# Fitting a helix to a TfoX/Sxy surface

How can a small protein cover exposed methionines and aromatic rings when arginines and lysines surround them? That was the problem posed by this site on a TfoX/Sxy family protein from Bacteroidota. Every structure and outcome described here was computed, and none was measured.

Target sequence: MAGEPLILERIRNIFAAKGVEWVEKRMFGGDCFLIDDKMCLGTYRGGLLLRIDPEEENVLAEKPFVSRMIHGGRVMKGYLSIEPRAYLSDIELEFWVVKCLDFNPKAKSSKQK

Starting minibinder: MYYEFLELYREFKRLMKRLRRMAEEGEDEEEIERIFKKVEELYEEIMERYEYVEDAKEYIEDLEKDLFFFVQEYRN

In silico complex, binder last:
Amino acid sequence: MAGEPLILERIRNIFAAKGVEWVEKRMFGGDCFLIDDKMCLGTYRGGLLLRIDPEEENVLAEKPFVSRMIHGGRVMKGYLSIEPRAYLSDIELEFWVVKCLDFNPKAKSSKQK
Amino acid sequence: MYYEFLELYREFKRLMKRLRRMAEEGEDEEEIERIFKKVEELYEEIMERYEYVEDAKEYIEDLEKDLFFFVQEYRN
Repeated sequence: MAGEPLILERIRNIFAAKGVEWVEKRMFGGDCFLIDDKMCLGTYRGGLLLRIDPEEENVLAEKPFVSRMIHGGRVMKGYLSIEPRAYLSDIELEFWVVKCLDFNPKAKSSKQK
Repeated sequence: MYYEFLELYREFKRLMKRLRRMAEEGEDEEEIERIFKKVEELYEEIMERYEYVEDAKEYIEDLEKDLFFFVQEYRN
């Protein structure tokens, strides 16, 4: 039986297949996936909020259905907001999840302090 | 929307604006940490009292983003 919400199960399946350990937490009105106590990605305003390598931001932001994250009139470097049409297929979703996973070890963490 | 909530919200935003200015101007780390702790305490009070109040929801999300992104930009 297909579960709801479908997007969370699709993300969990990718993490599980890759042997990733994660925690789920409510953040920004959605459900956030944390790895090593760092935000990786989460649901946000009907789509996904992604944490990616800031060096790839300009290239990735050129893709359709992708926007930079803006808060308080400021662009939040390394964060992209994407609409559901950016990840209709599992291949497309995995592309974005992998971008977030590749960045996560590089992300600054309060845990290392 | 409760008057008390708006007072806490405005105090949070005032302290956050001050905190961002202090970080931009390179003020003393100990003083920045002191103000940040006050901001965290206000956030905790707001959540304790208003977390389930529908009219406060969007304001609380705004405050959550303020804290999260300040930590990402400054404390990392």

The binder made contact mainly through its third helix. Its Phe68 lay against the target's Met27, Phe28, Met39 and Tyr79, and its Phe69 against the target's Met69, His71, Met76 and Tyr79. Each round modified the current lead, initially this design, and was compared with it. Substitutions always refer to the binder.

## 1. Positions 62 and 68

Changing aspartate 62 to histidine and phenylalanine 68 to tyrosine brought a predicted loss. The variant had no reliable pose, leaving its contacts unknown. Tyrosine's hydroxyl may have suited Phe68's greasy surroundings poorly, but the two substitutions could not be separated.

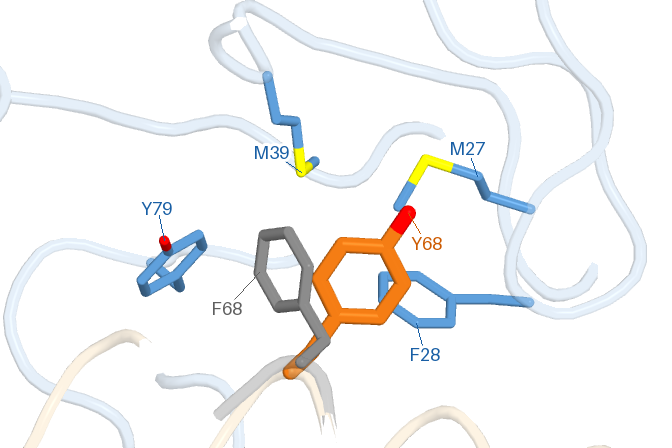
Phenylalanine 68 (old, gray) to tyrosine (new, orange), overlaid on the earlier pose, with target Met27, Phe28, Met39 and Tyr79 in blue. In every panel, a dashed line is a polar contact in that particular model; some don't hold up in repeat predictions, and the text doesn't count them.

## 2. Position 72

Glutamine 72 to tryptophan ranked lower. Glutamine had hydrogen-bonded to the target's Arg51, whereas tryptophan lay against its Met39, Leu41, Leu49 and Tyr79. The binder shifted, and its second helix met target Phe28. The bulky ring apparently gained nonpolar contact by disturbing the original fit.

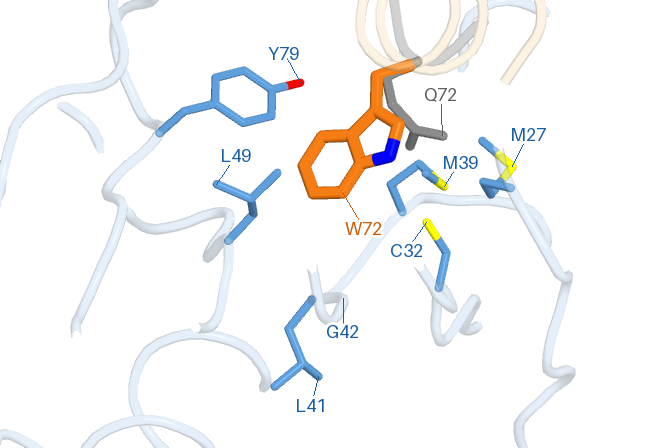
Glutamine 72 to tryptophan, with the old binder overlaid on the new pose, near target Met39, Leu41, Leu49 and Tyr79.

## 3. Position 65

Lysine 65 to leucine was superior by the score and became the current lead. Lysine had hydrogen-bonded to target Tyr44, but carried a positive charge near target Arg45. Leucine nestled among the target's Phe28, Tyr44, Met69 and His71. Less repulsion and a better hydrophobic fit probably outweighed the missing bond.

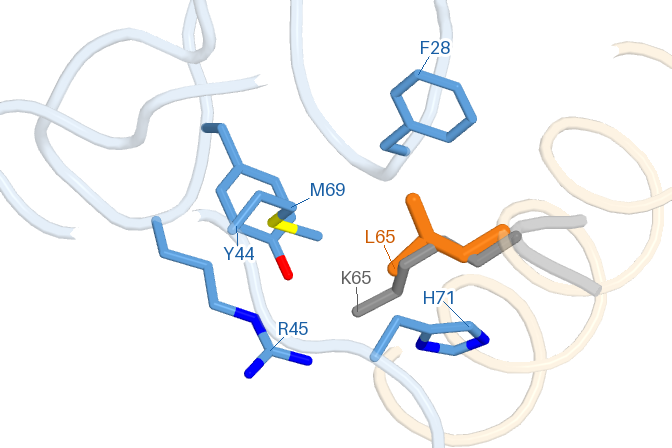
Lysine 65 to leucine, with target Phe28, Tyr44, Arg45, Met69 and His71.

## 4. Positions 64 and 73

Glutamate 64 to leucine, together with glutamate 73 to tyrosine, ranked lower. Leu64 still touched target Met27 and Phe28, but could not keep glutamate's hydrogen bond to the Phe28 backbone. Tyr73 exchanged a salt bridge with target Arg74 for contact with target Met76 and a hydrogen bond to the target's Lys77 backbone. Either sacrifice could have mattered.

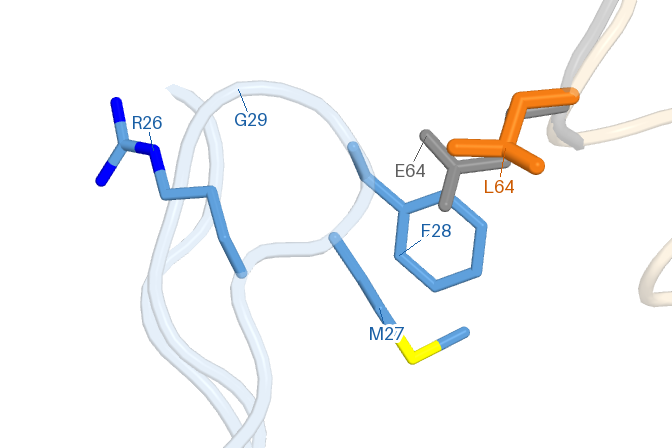
Glutamate 64 to leucine, beside target Met27 and Phe28.

## 5. Positions 64 and 72

A large predicted loss followed glutamate 64 to leucine with glutamine 72 to arginine. No dependable pose emerged. Arginine would have put a positive charge near the target's Arg51, a plausible penalty on top of removing Glu64's hydrogen bond.

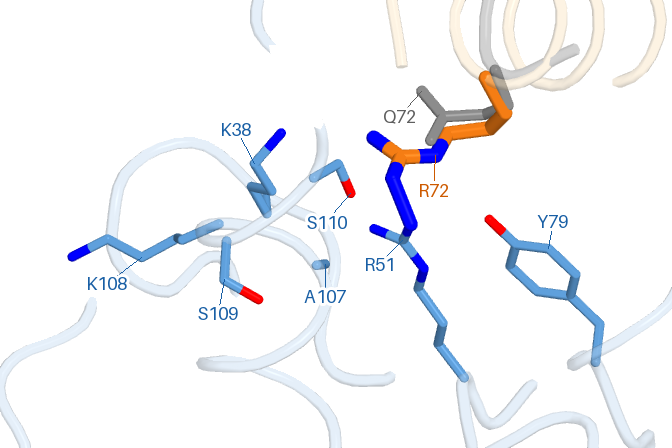
Glutamine 72 to arginine, with target Arg51, Tyr79 and Lys108.

## 6. Positions 68 and 73

Phenylalanine 68 to leucine and glutamate 73 to proline were jointly inferior by the score. The binder moved, and Leu68 retained only target Phe28 and Met39. Pro73 gave up the salt bridge to target Arg74 and, lacking a backbone amide hydrogen, may also have strained the helix.

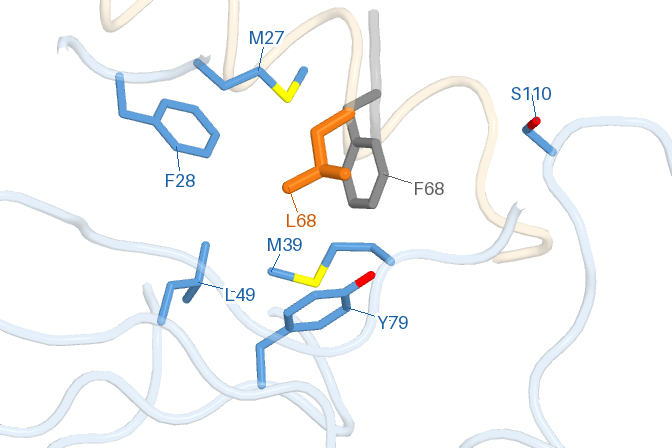
Phenylalanine 68 to leucine, with target Met27, Phe28, Met39 and Tyr79.

## 7. Positions 40 and 69

With glutamate 40 to leucine and phenylalanine 69 to tryptophan, the design ranked far lower. Neither residue at 40 made lasting contact. Trp69 left the target's Met69, His71 and Tyr79 for its Arg74 and Val75, keeping only Met76, and the binder's Glu73 lost its salt bridge. The larger ring probably did not fit phenylalanine's place.

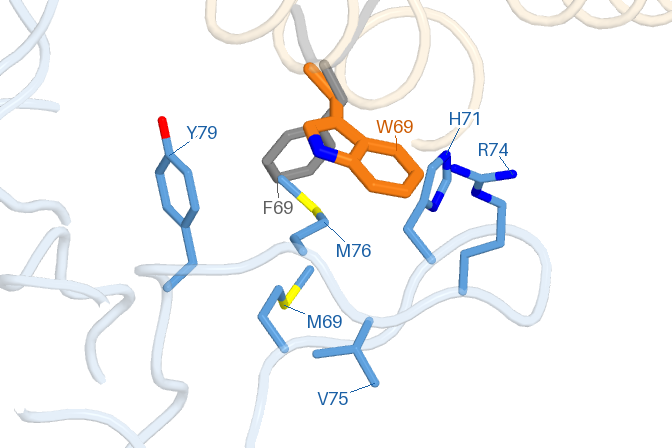
Phenylalanine 69 to tryptophan, with target Met69, His71, Arg74, Val75, Met76 and Tyr79.

## 8. Positions 39 and 72

Valine 39 to glycine with glutamine 72 to aspartate gave a predicted gain, and both were carried forward. Asp72 replaced the hydrogen bond to target Arg51 with a salt bridge, and also touched and hydrogen-bonded to target Tyr79. Binder position 39 stayed off the interface, so the new negative charge was the likelier cause, though it was not tested alone.

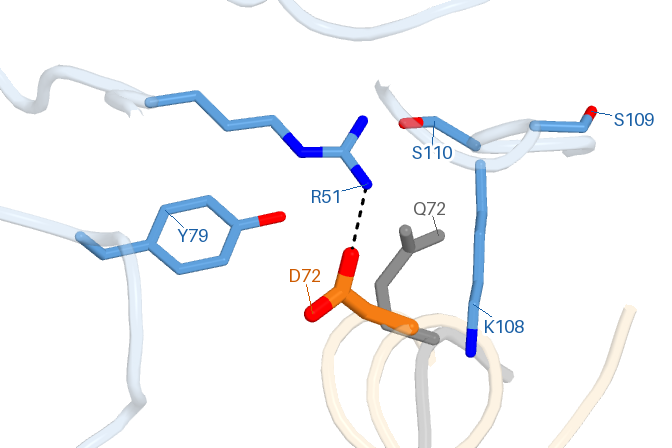
Glutamine 72 to aspartate, with target Arg51 and Tyr79.

## 9. Position 57

Lysine 57 to arginine left the ranking essentially unchanged and was not kept. The charge stayed positive, and neither side chain consistently reached the target.

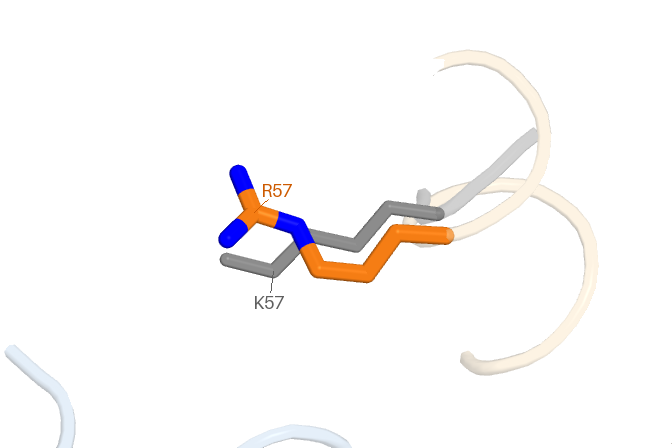
Lysine 57 to arginine, with no target residue close enough to draw.

## 10. Positions 20 and 65

Arginine 20 to glutamate plus leucine 65 to threonine was far inferior by the score. Glu20 removed a like charge near target Arg74, but only grazed that residue. The smaller, more polar Thr65 kept target Phe28 and His71 while losing Tyr44 and Met69, which probably outweighed any electrostatic relief.

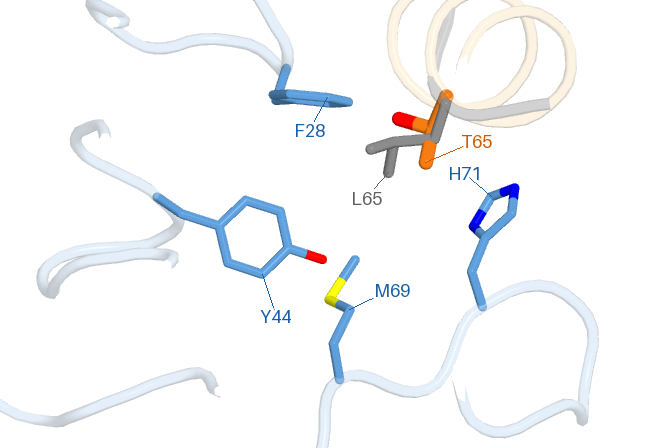
Leucine 65 to threonine, with target Phe28, Tyr44, Met69 and His71.

## 11. Positions 24 and 72

Combining glutamate 24 to glutamine with aspartate 72 to leucine produced a large predicted loss. Position 24 had no stable contact before or after. Leu72 touched the target's Tyr79 and Ser110, but could make neither the Arg51 salt bridge nor the Tyr79 hydrogen bond. Nonpolar contact seemed a poor replacement here.

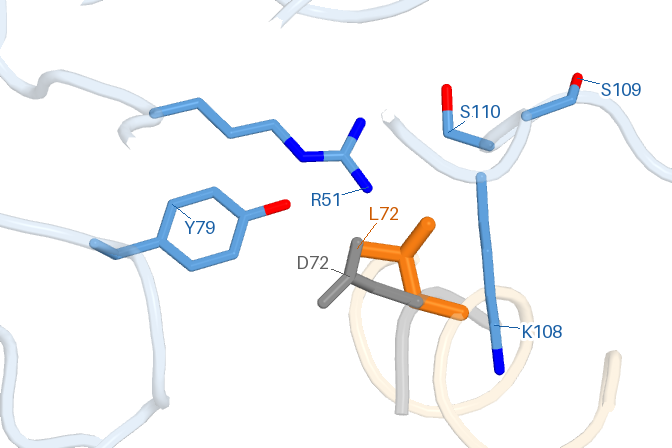
Aspartate 72 to leucine, with target Arg51, Tyr79 and Ser110.

## 12. Position 68

Phenylalanine 68 to leucine, this time alone, ranked far lower. Leucine kept target Phe28 and Tyr79 and reached Met76, but lost Met27, Met39 and Ser110. The binder's neighboring Phe69 also slipped from target Met69, His71 and Tyr79. The ring at 68 thus appeared both to fill its own site and to position its neighbor.

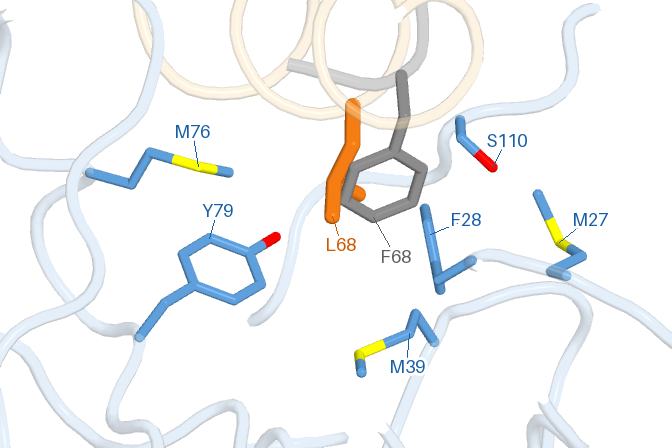
Phenylalanine 68 to leucine, with target Met27, Phe28, Met39, Met76 and Tyr79.

## 13. Position 76

Asparagine 76 to leucine made no appreciable difference to the score, and the current lead stood. At the binder's tip, asparagine had brushed target Lys108 and Ser109, and leucine merely brushed target Lys111. Neither seemed to contribute much.

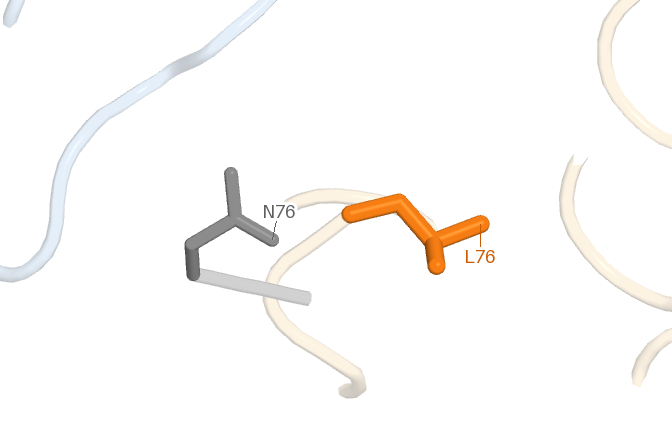
Asparagine 76 to leucine, with the old binder overlaid on the new pose and no target residue close enough to draw.

## 14. Positions 61 and 64

Glutamate 61 to aspartate and glutamate 64 to glycine together ranked far lower. In the current lead, Glu61 touched target Phe28 and Gly29 and formed a salt bridge with target Arg45. The shorter Asp61 kept only Phe28. Gly64 lost its hold on target Met27 and Phe28, including the backbone hydrogen bond, and may have loosened the helix.

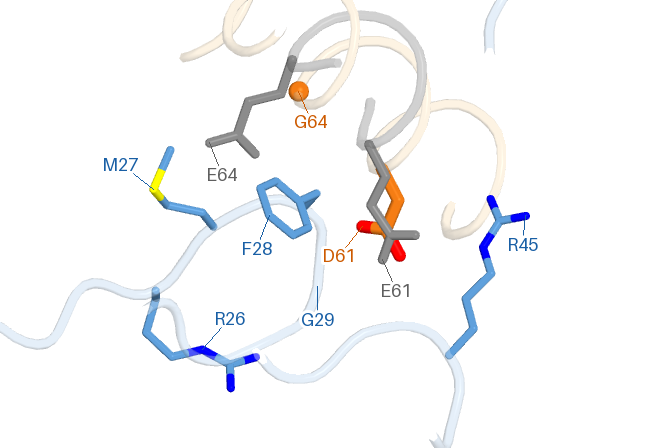
Glutamate 61 to aspartate and glutamate 64 to glycine, with target Met27, Phe28, Gly29 and Arg45.

## 15. Positions 61 and 65

The predicted loss was large for glutamate 61 to histidine with leucine 65 to glycine. His61 still covered target Phe28 and Gly29, while the binder's Glu58 took over the salt bridge to target Arg45. Gly65, having no side chain, left leucine's hydrophobic site almost empty, which was probably the greater cost.

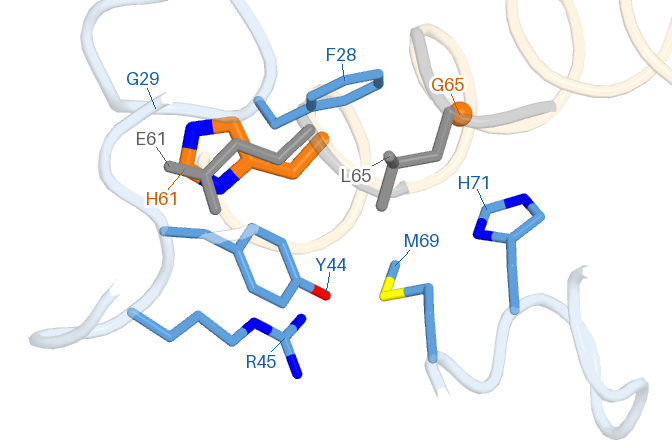
Glutamate 61 to histidine and leucine 65 to glycine, with target Phe28, Gly29, Tyr44, Arg45, Met69 and His71.

## 16. Position 61

Glutamate 61 to asparagine ranked about level and was not adopted. Asn61 lost the salt bridge to target Arg45, but stayed against target Phe28 and hydrogen-bonded to the target's Gly29 backbone. A negative charge here appeared dispensable.

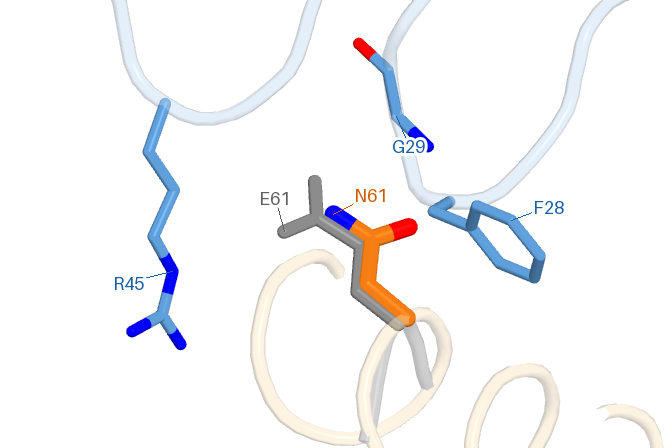
Glutamate 61 to asparagine, with target Phe28, Gly29 and Arg45.

## 17. Positions 57 and 61

Lysine 57 to arginine with glutamate 61 to isoleucine ranked higher and became the current lead. Ile61 laid a hydrophobic side chain on target Phe28 and Gly29, while binder Glu58 paired with target Arg45. Arg57 still made no lasting contact and had been neutral alone, pointing to isoleucine as the likely source of the gain.

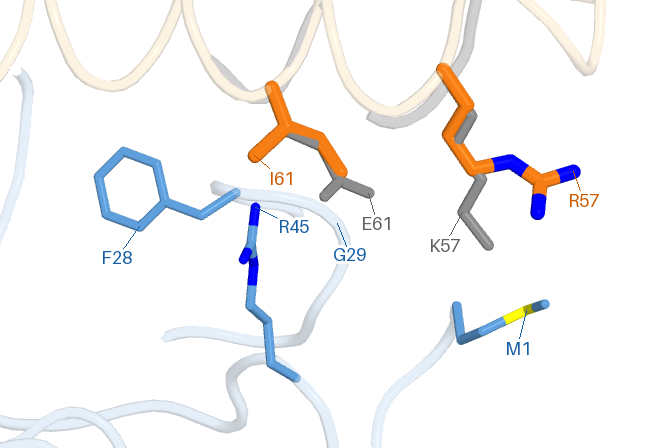
Glutamate 61 to isoleucine and lysine 57 to arginine, with target Phe28, Gly29 and Arg45.

## What this target wants

That design was the best overall. It carried Gly39, Arg57, Ile61, Leu65 and Asp72, ranked far higher than the start, and had a confidently predicted interface.

Final minibinder: MYYEFLELYREFKRLMKRLRRMAEEGEDEEEIERIFKKGEELYEEIMERYEYVEDAREYIIDLELDLFFFVDEYRN

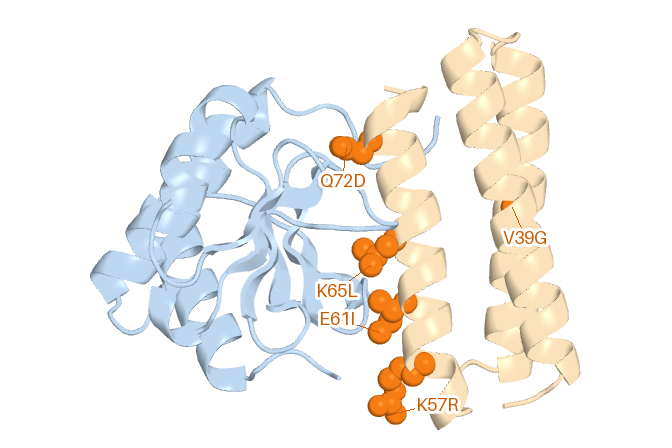
The final complex, with the target pale blue, the binder pale orange and side chains that differ from the start as orange spheres.

The predictions favored a closely fitted hydrophobic stripe on the binder's third helix: Ile61 and Leu65 beside target Phe28, then Phe68 and Phe69 against the target's methionines and Tyr79. Size seemed to matter, since leucine at 68 fell short, as did paired substitutions that shrank 65 or enlarged 69.

Around that stripe, the predictions favored acidic partners for the target's arginines: Asp72 for Arg51, Glu73 for Arg74 and Glu58 for Arg45. Binder Glu64 hydrogen-bonded to the target's Phe28 backbone, and binder Asp66 to target His71. Every variant replacing Glu64 or Glu73 ranked lower, although always alongside another substitution. The predictions argued against positive charge at 65 or 72, bulky nonpolar side chains at 72, and glycine or proline on the binding face of this helix.